# Mutating a minibinder against a Verrucomicrobiota response regulator

Our target is a response regulator from Verrucomicrobiota, or possibly one domain of it: MRVLVADDDRDMAAALADCVQACGHEVVDTVTSGGLAVIQSFARHAPDAVLLDILMPRCNGLTVCHALLSRAPKTRVIFISGSVDRVHPFVESCGSVACLSKPVSLIELRAALDAPAE

We start from this 63-residue minibinder: NIEELLDKMFERYMKKYEILKEKGDEEKIEKLLAKAKRHSKRQAKKWLAYVENGEPLEFDFDD

Modelled complex:
């Protein structure tokens, strides 16, 4: 799959990109600058999946997720959070999306990226 | 600074959820989650209009 990575921590974004590549997928962009930049990169690259830190400053991951899915409802959105229990009830409003806990394991990321589409 | 205002609103939703969860008030929890969804979908339309059409970016407070 072609994957967009969004995390404001440049080292974390690079690490996630390496993990995506290790899973056998392509990273089309890494976005560290906010939610509007995520939407702009999505429009430019049309990725199959987005790996999104929901609490990234200036991102508002819920708003971003709804924006992406309204344009491309088959896009796989995978949320990354250090506070999964706090964000999970809100994430469900976006439908059947995955939410992974930081630190992200390669096994969990591969499972999320390789899960069959419905 | 609009994005920062949205961050503060989402944090307020999460804090309210935690309080209601401790009280076990499932009806108010359901209403809170529905409100957050509506607000996020409304803001998503405005952000898309900005990115796609160059329309002014507006912050829409949930009244």
């Amino acid at each position: 799959m072609r994957v967009l990575v969004a995390d404001d921590d440049r080292d974390m974004a690079a690490a996630l990109a390496d993990c995506v590549q290790a899973c056998g997928h392509e990273v089309v962009d890494t976005v560290t600058s906010g939610g509007l930049a995520v939407i702009q990169s999505f429009a430019r690259h049309a990725p199959d999946a987005v790996l999104l830190d929901i609490l990234m400053p200036r991102c508002n991951g819920l708003t971003v997720c709804h924006a992406l899915l309204s344009r491309a409802p088959k896009t796989r959105v995978i949320f990354i959070s250090g506070s999964v229990d706090r964000v999970h009830p809100f994430v469900e409003s976006c439908g059947s999306v995955a939410c992974l806990s930081k630190p992200v394991s390669l096994i969990e990321l591969r499972a999320a990226l390789d899960a069959p589409a419905e | 600074n609009i994005e920062e205002l949205l961050d503060k609103m989402f944090e307020r939703y999460m804090k309210k959820y935690e309080i209601l969860k401790e009280k076990g008030d499932e009806e108010k929890i359901e209403k809170l989650l529905a409100k957050a969804k509506r607000h996020s979908k409304r803001q998503a339309k405005k952000w898309l209009a900005y990115v796609e059409n160059g329309e002014p970016l507006e912050f829409d407070f949930d009244d």

Let's look at the site. The binder's first helix lies over the target's hydrophobic Ile54, Leu55, Leu62 and Phe90, flanked by Arg58 and Arg86. Its second helix runs from the target's Phe90, past Thr63 and His66, to Leu36, Ile39 and Arg71.

All the structures and outcomes here are computed rather than measured, so real binding may differ. Each design is made from the best so far, which we call the reference.

## Design 1: alanine in place of Tyr13, histidine in place of Tyr17, serine in place of Ala36

All three original residues rest on the target's Phe90, and Tyr17 also meets the target's Pro89. Built from the starting sequence, this variant is the stronger binder in prediction and becomes the reference. The replacements keep the same partners. Perhaps this patch doesn't need bulky tyrosines, but we can't separate the three effects.

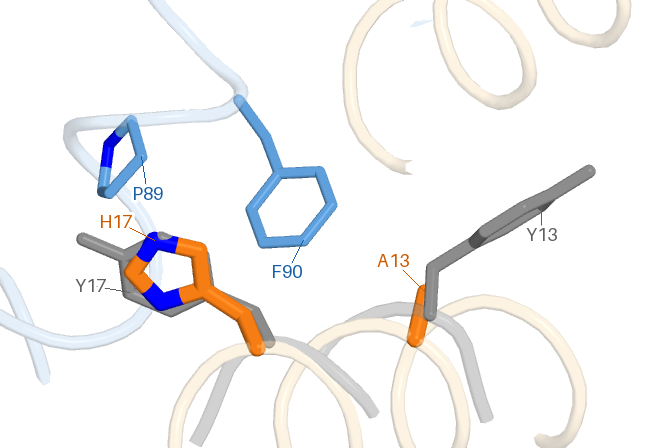
Histidine in place of Tyr17 and alanine in place of Tyr13, with old side chains gray, new ones orange, and target Pro89 and Phe90 blue. Only one of the repeated predictions is pictured each time, with dashes for its possible hydrogen bonds; some don't hold up in repeat predictions, and the text doesn't count them.

## Design 2: isoleucine in place of Lys15, alanine in place of Leu32, arginine in place of Gln43

The binder's Lys15 grazes target Arg86, its Leu32 grazes target Phe90, and its Gln43 leans on target Thr63. These mutations greatly loosen the predicted grip, so we drop them. No reliable arrangement of the complex emerges, leaving the cause open.

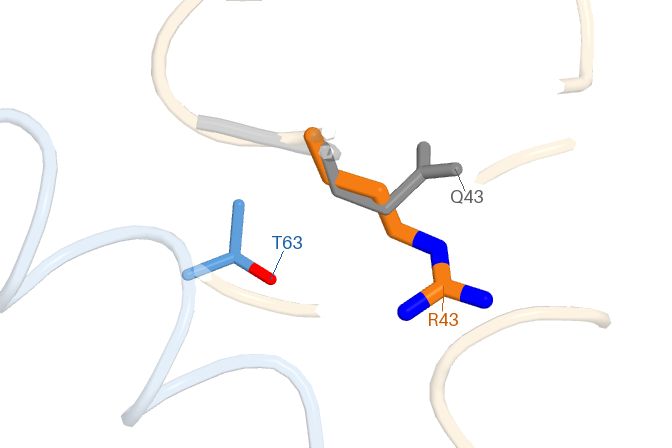
Arginine in place of Gln43, beside target Thr63.

## Design 3: alanine in place of Asp7, asparagine in place of Gln43, alanine in place of Trp47

Asp7 hydrogen-bonds to the backbone of target Arg58, and Gln43 meets target Thr63. Trp47 covers the target's Gly35, Leu36, Ile39, Thr63 and Val64. The new complex is predicted to bind more tightly, and becomes our reference.

All three replacements make only glancing contact, but the binder's Glu3 gains hydrogen bonds to the backbone of target Gly35 and Leu36, and settles against that leucine. Removing bulk may let the helices seat differently, though no single mutation can take the credit.

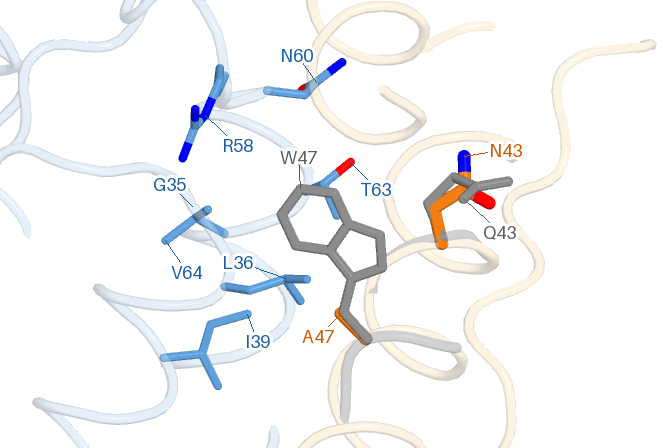
Alanine in place of Trp47 and asparagine in place of Gln43, near target Leu36, Ile39 and Thr63.

## Design 4: phenylalanine in place of His39

His39, on the second helix, has no lasting contact with the target. The variant is predicted to be the stronger binder, and we carry it forward as the reference. Phenylalanine finds no steady partner either, so contacts don't explain the gain. It might support the binder's own fold.

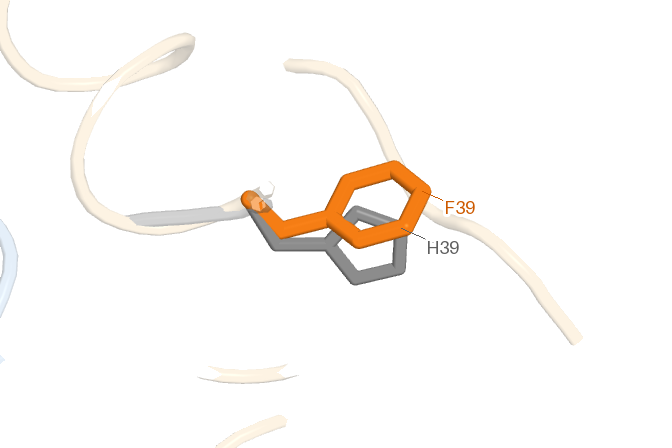
Phenylalanine in place of His39, with no target residue close enough to draw.

## Design 5: glutamine in place of Lys23

Lys23, on the first helix, has no regular target partner. With this mutation the modelled grip stays about the same, and we keep the reference. Glutamine also stays off the interface, which probably explains the indifference.

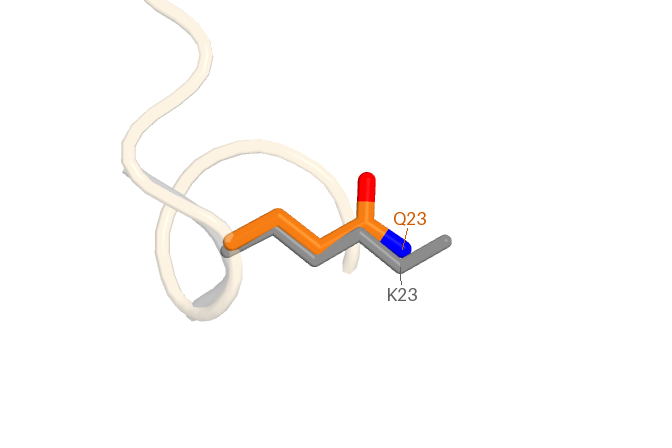
Glutamine in place of Lys23, with no target residue nearby.

## Design 6: proline in place of Ala7

Ala7 brushes the target's Met56, Pro57 and Cys59. The complex is predicted to bind far less tightly, so the reference stands. The binder docks differently, with proline against target Leu106. Proline lacks the backbone hydrogen that helices use for bonding, and may distort the first helix.

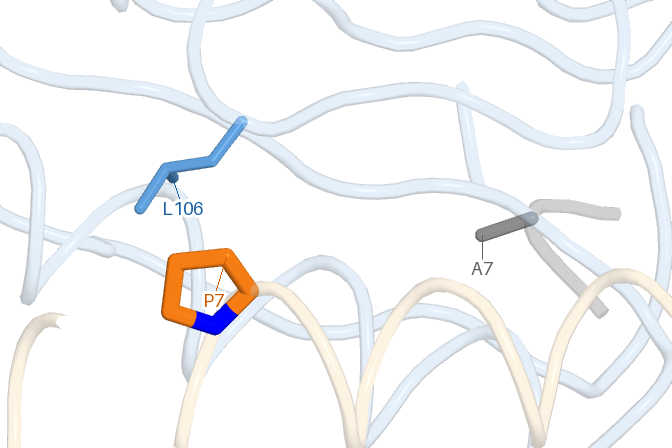
Proline in place of Ala7, near target Leu106, with the reference superimposed on the variant.

## Design 7: threonine in place of Lys37, leucine in place of Ser40, threonine in place of Asn43

Along the binder's second helix, Lys37 meets target Ser93, Ser40 meets target Leu62, and Asn43 skims target Thr63. This variant is computed to be much the weaker binder, and we set it aside.

Those partners remain, and the leucine adds target Thr63 and His66. But the binder's Leu6 loses its hold on target Asn60 and Thr63, including a backbone hydrogen bond. Added bulk may wedge the first helix away, though the mutations aren't tested separately.

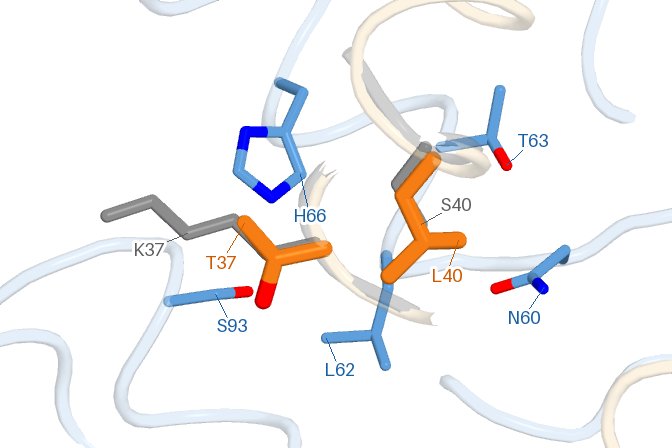
Leucine in place of Ser40 and threonine in place of Lys37, with target Leu62, Thr63, His66 and Ser93.

## Design 8: histidine in place of Leu6

Leu6 nestles against target Asn60 and Thr63, its backbone hydrogen-bonded to the asparagine. The mutation sharply loosens the predicted grip and isn't kept. The binder sits elsewhere, its histidine just reaching target Ala22. A polar ring probably can't reproduce leucine's fit.

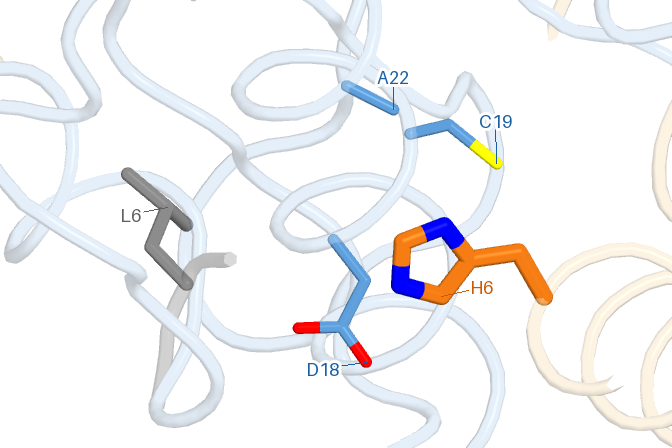
Histidine in place of Leu6, near target Asp18, Cys19 and Ala22, with the reference superimposed on the variant.

## Design 9: isoleucine in place of Leu32

Leu32 makes only faint contact with target Phe90. This complex is expected to bind far less tightly, and we stay with the reference. The binder takes another orientation, with isoleucine on target Asn60. So faint an original contact hardly explains this; branching near the backbone may disturb the binder's helix packing.

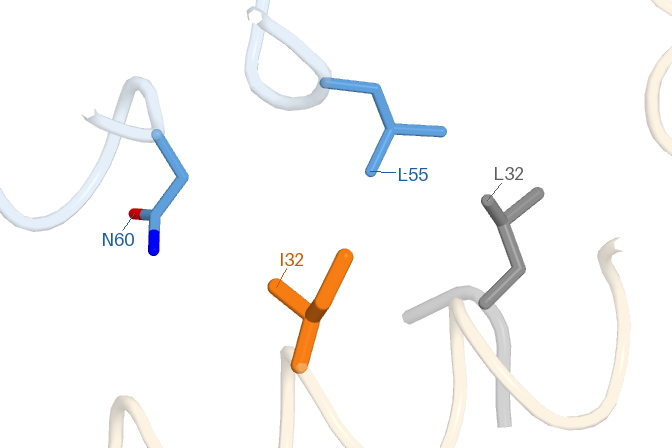
Isoleucine in place of Leu32, near target Leu55 and Asn60, with the reference superimposed on the variant.

## Design 10: tyrosine in place of Glu11

Glu11 forms a salt bridge with target Arg86. The variant is by far the weaker binder in prediction, and is discarded. It has no dependable placement on the target. Plausibly, a bulky neutral ring can't substitute for the charge pair.

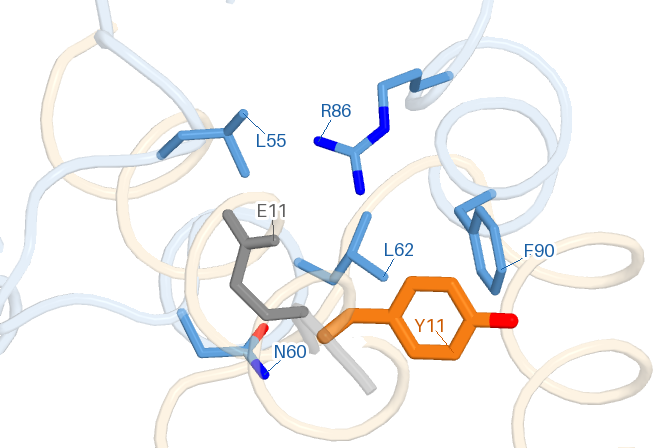
Tyrosine in place of Glu11, overlaid on the reference complex near target Leu55, Arg86 and Phe90.

## Design 11: glutamine in place of Ala47

Ala47 lightly contacts target Leu36 and Ile39. The mutation greatly loosens the computed grip, so alanine stays. Where the variant sits is uncertain, but a longer, polar side chain probably suits this hydrophobic patch poorly.

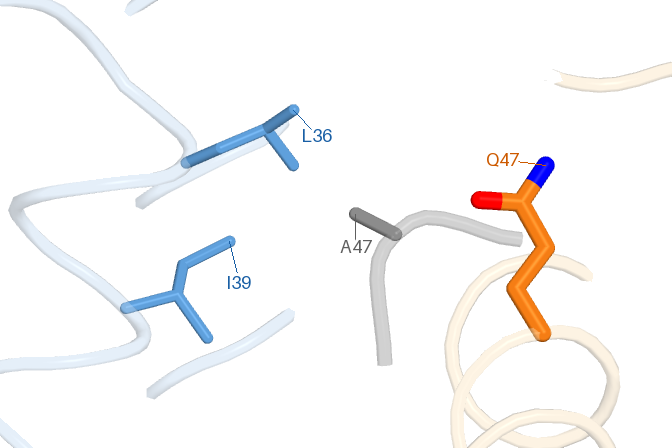
Glutamine in place of Ala47, overlaid on the reference complex near target Leu36 and Ile39.

## Design 12: isoleucine in place of Val51

Val51 rests against target Ile39 and Gln40. The modelled complex binds much less tightly, and we retain valine. Isoleucine keeps both partners, but the binder shifts. Its Glu3 loses the hydrogen bond to target Gly35, its Glu11 the salt bridge to target Arg86, and its Met14 the contact with target Leu55. One extra carbon seems enough to dislodge distant contacts.

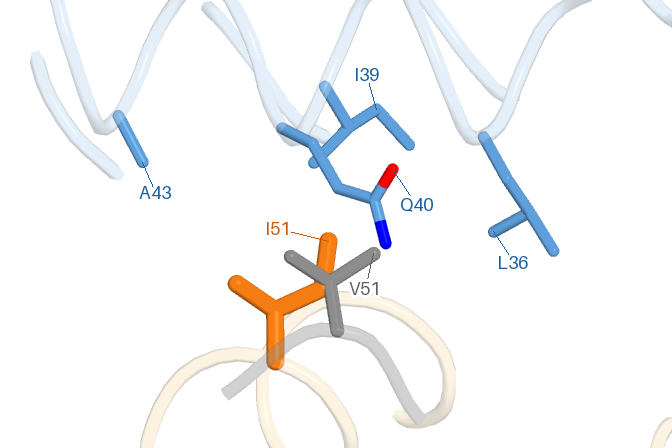
Isoleucine in place of Val51, with target Leu36, Ile39, Gln40 and Ala43.

## Design 13: leucine in place of Ala47

We return to Ala47, at the edge of target Leu36 and Ile39. This variant is predicted to be the weaker binder and isn't adopted. Leucine presses on both residues and on target Thr63, while the binder's Glu52 stops packing against target Arg71. The setback is smaller than with glutamine, suggesting that bulk costs something here and polar bulk costs more.

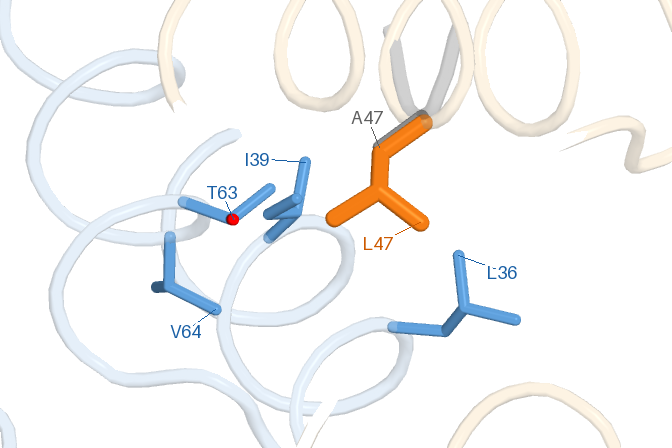
Leucine in place of Ala47, with target Leu36, Ile39, Thr63 and Val64.

## Design 14: phenylalanine in place of Met14

Met14 lies among the target's Leu55, Arg86, Val87 and Phe90. The mutation loosens the predicted grip severely, so methionine stays. The ring misses target Leu55, and the binder's Glu52 again loses its packing against target Arg71. A flexible chain probably fits where a rigid ring cannot.

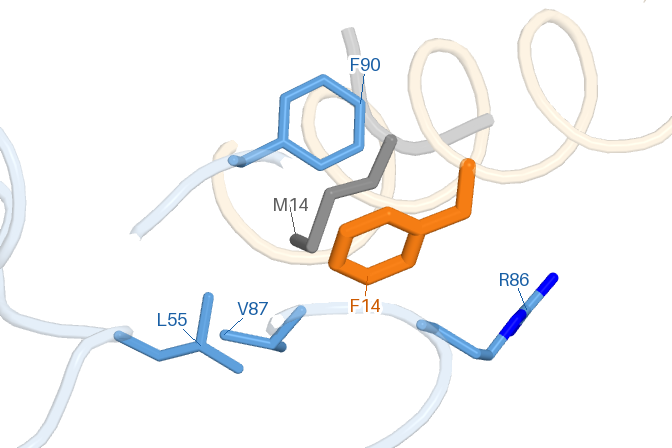
Phenylalanine in place of Met14, with target Leu55, Arg86, Val87 and Phe90.

## Design 15: alanine in place of Glu3, proline in place of Ala7, glycine in place of Lys15

Glu3 bonds to the backbone of target Gly35 and Leu36 and pairs with target Arg58. Ala7 skims the target's Met56, Pro57 and Cys59, and Lys15 grazes target Arg86. The complex is predicted to bind far less tightly, leaving the reference unchanged. No trustworthy docking results. Proline alone does large damage in design 6, so we can't tell what the others add.

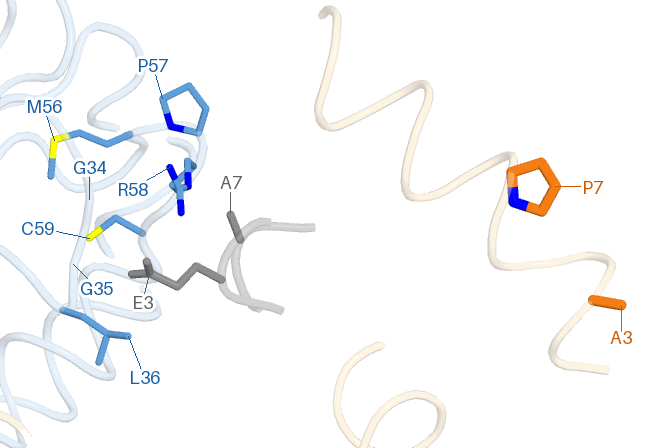
Alanine in place of Glu3 and proline in place of Ala7, overlaid on the reference complex near target Gly35, Leu36 and Arg58.

## Design 16: tyrosine in place of Glu4, isoleucine in place of Phe10, glutamine in place of Met14

Glu4 leans on target Arg58. Phe10 sits among the target's Ile54, Leu55, Asn60, Leu62 and Phe90, and Met14 among the target's Leu55, Arg86, Val87 and Phe90. The variant is computed to be a far weaker binder, and we drop it.

The binder shifts, and its Glu11 loses the salt bridge to target Arg86. Tyrosine finds no steady partner, isoleucine meets target Cys19, and glutamine reaches target Met12, Pro103 and the Val104 backbone. Losing the hydrophobic anchors is a likely cause, though none is isolated here.

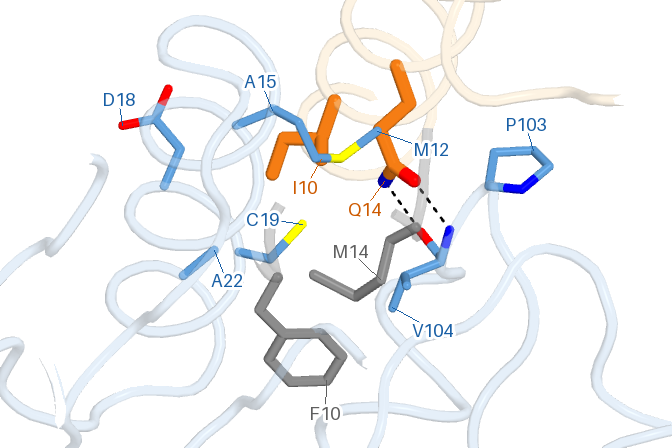
Isoleucine in place of Phe10 and glutamine in place of Met14, near target Met12, Cys19, Pro103 and Val104, with the reference superimposed on the variant.

## What this target wants

The best overall is design 4, which also carries the mutations of designs 1 and 3 and is predicted to bind far better than the start: NIEELLAKMFERAMKKHEILKEKGDEEKIEKLLAKSKRFSKRNAKKALAYVENGEPLEFDFDD

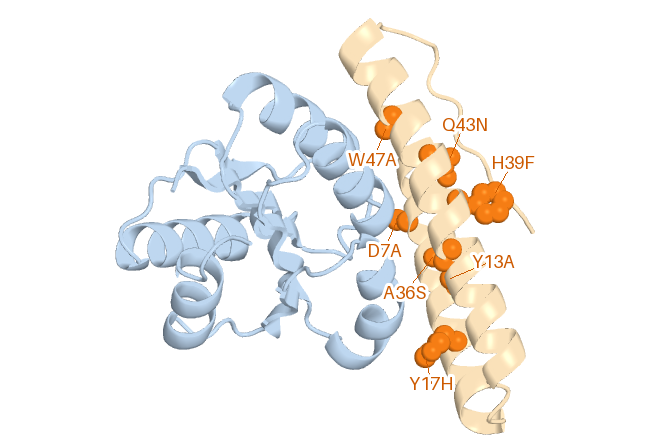
The whole final complex, with the target pale blue, the binder pale orange, and side chains that differ from the start as orange spheres.

The predictions favor a hydrophobic center on the binder's first helix: aromatic Phe10 and flexible Met14 over target Leu55 and Phe90, and the binder's Leu6 against target Asn60 and Thr63. Around it they favor acidic side chains, with the binder's Glu3 meeting target Arg58 and nearby backbone, its Glu11 and Glu18 meeting target Arg86, and its Glu52 meeting target Arg71.

Along the binder's second helix, they favor compact residues at Ser40, Ala47 and Val51, where added bulk accompanies lost contacts elsewhere. They also favor keeping the binder's Leu32 and Phe39, despite little or no target contact. They argue against proline in the first helix, polar replacements for hydrophobic anchors, and enlarging a side chain simply to touch more of the target.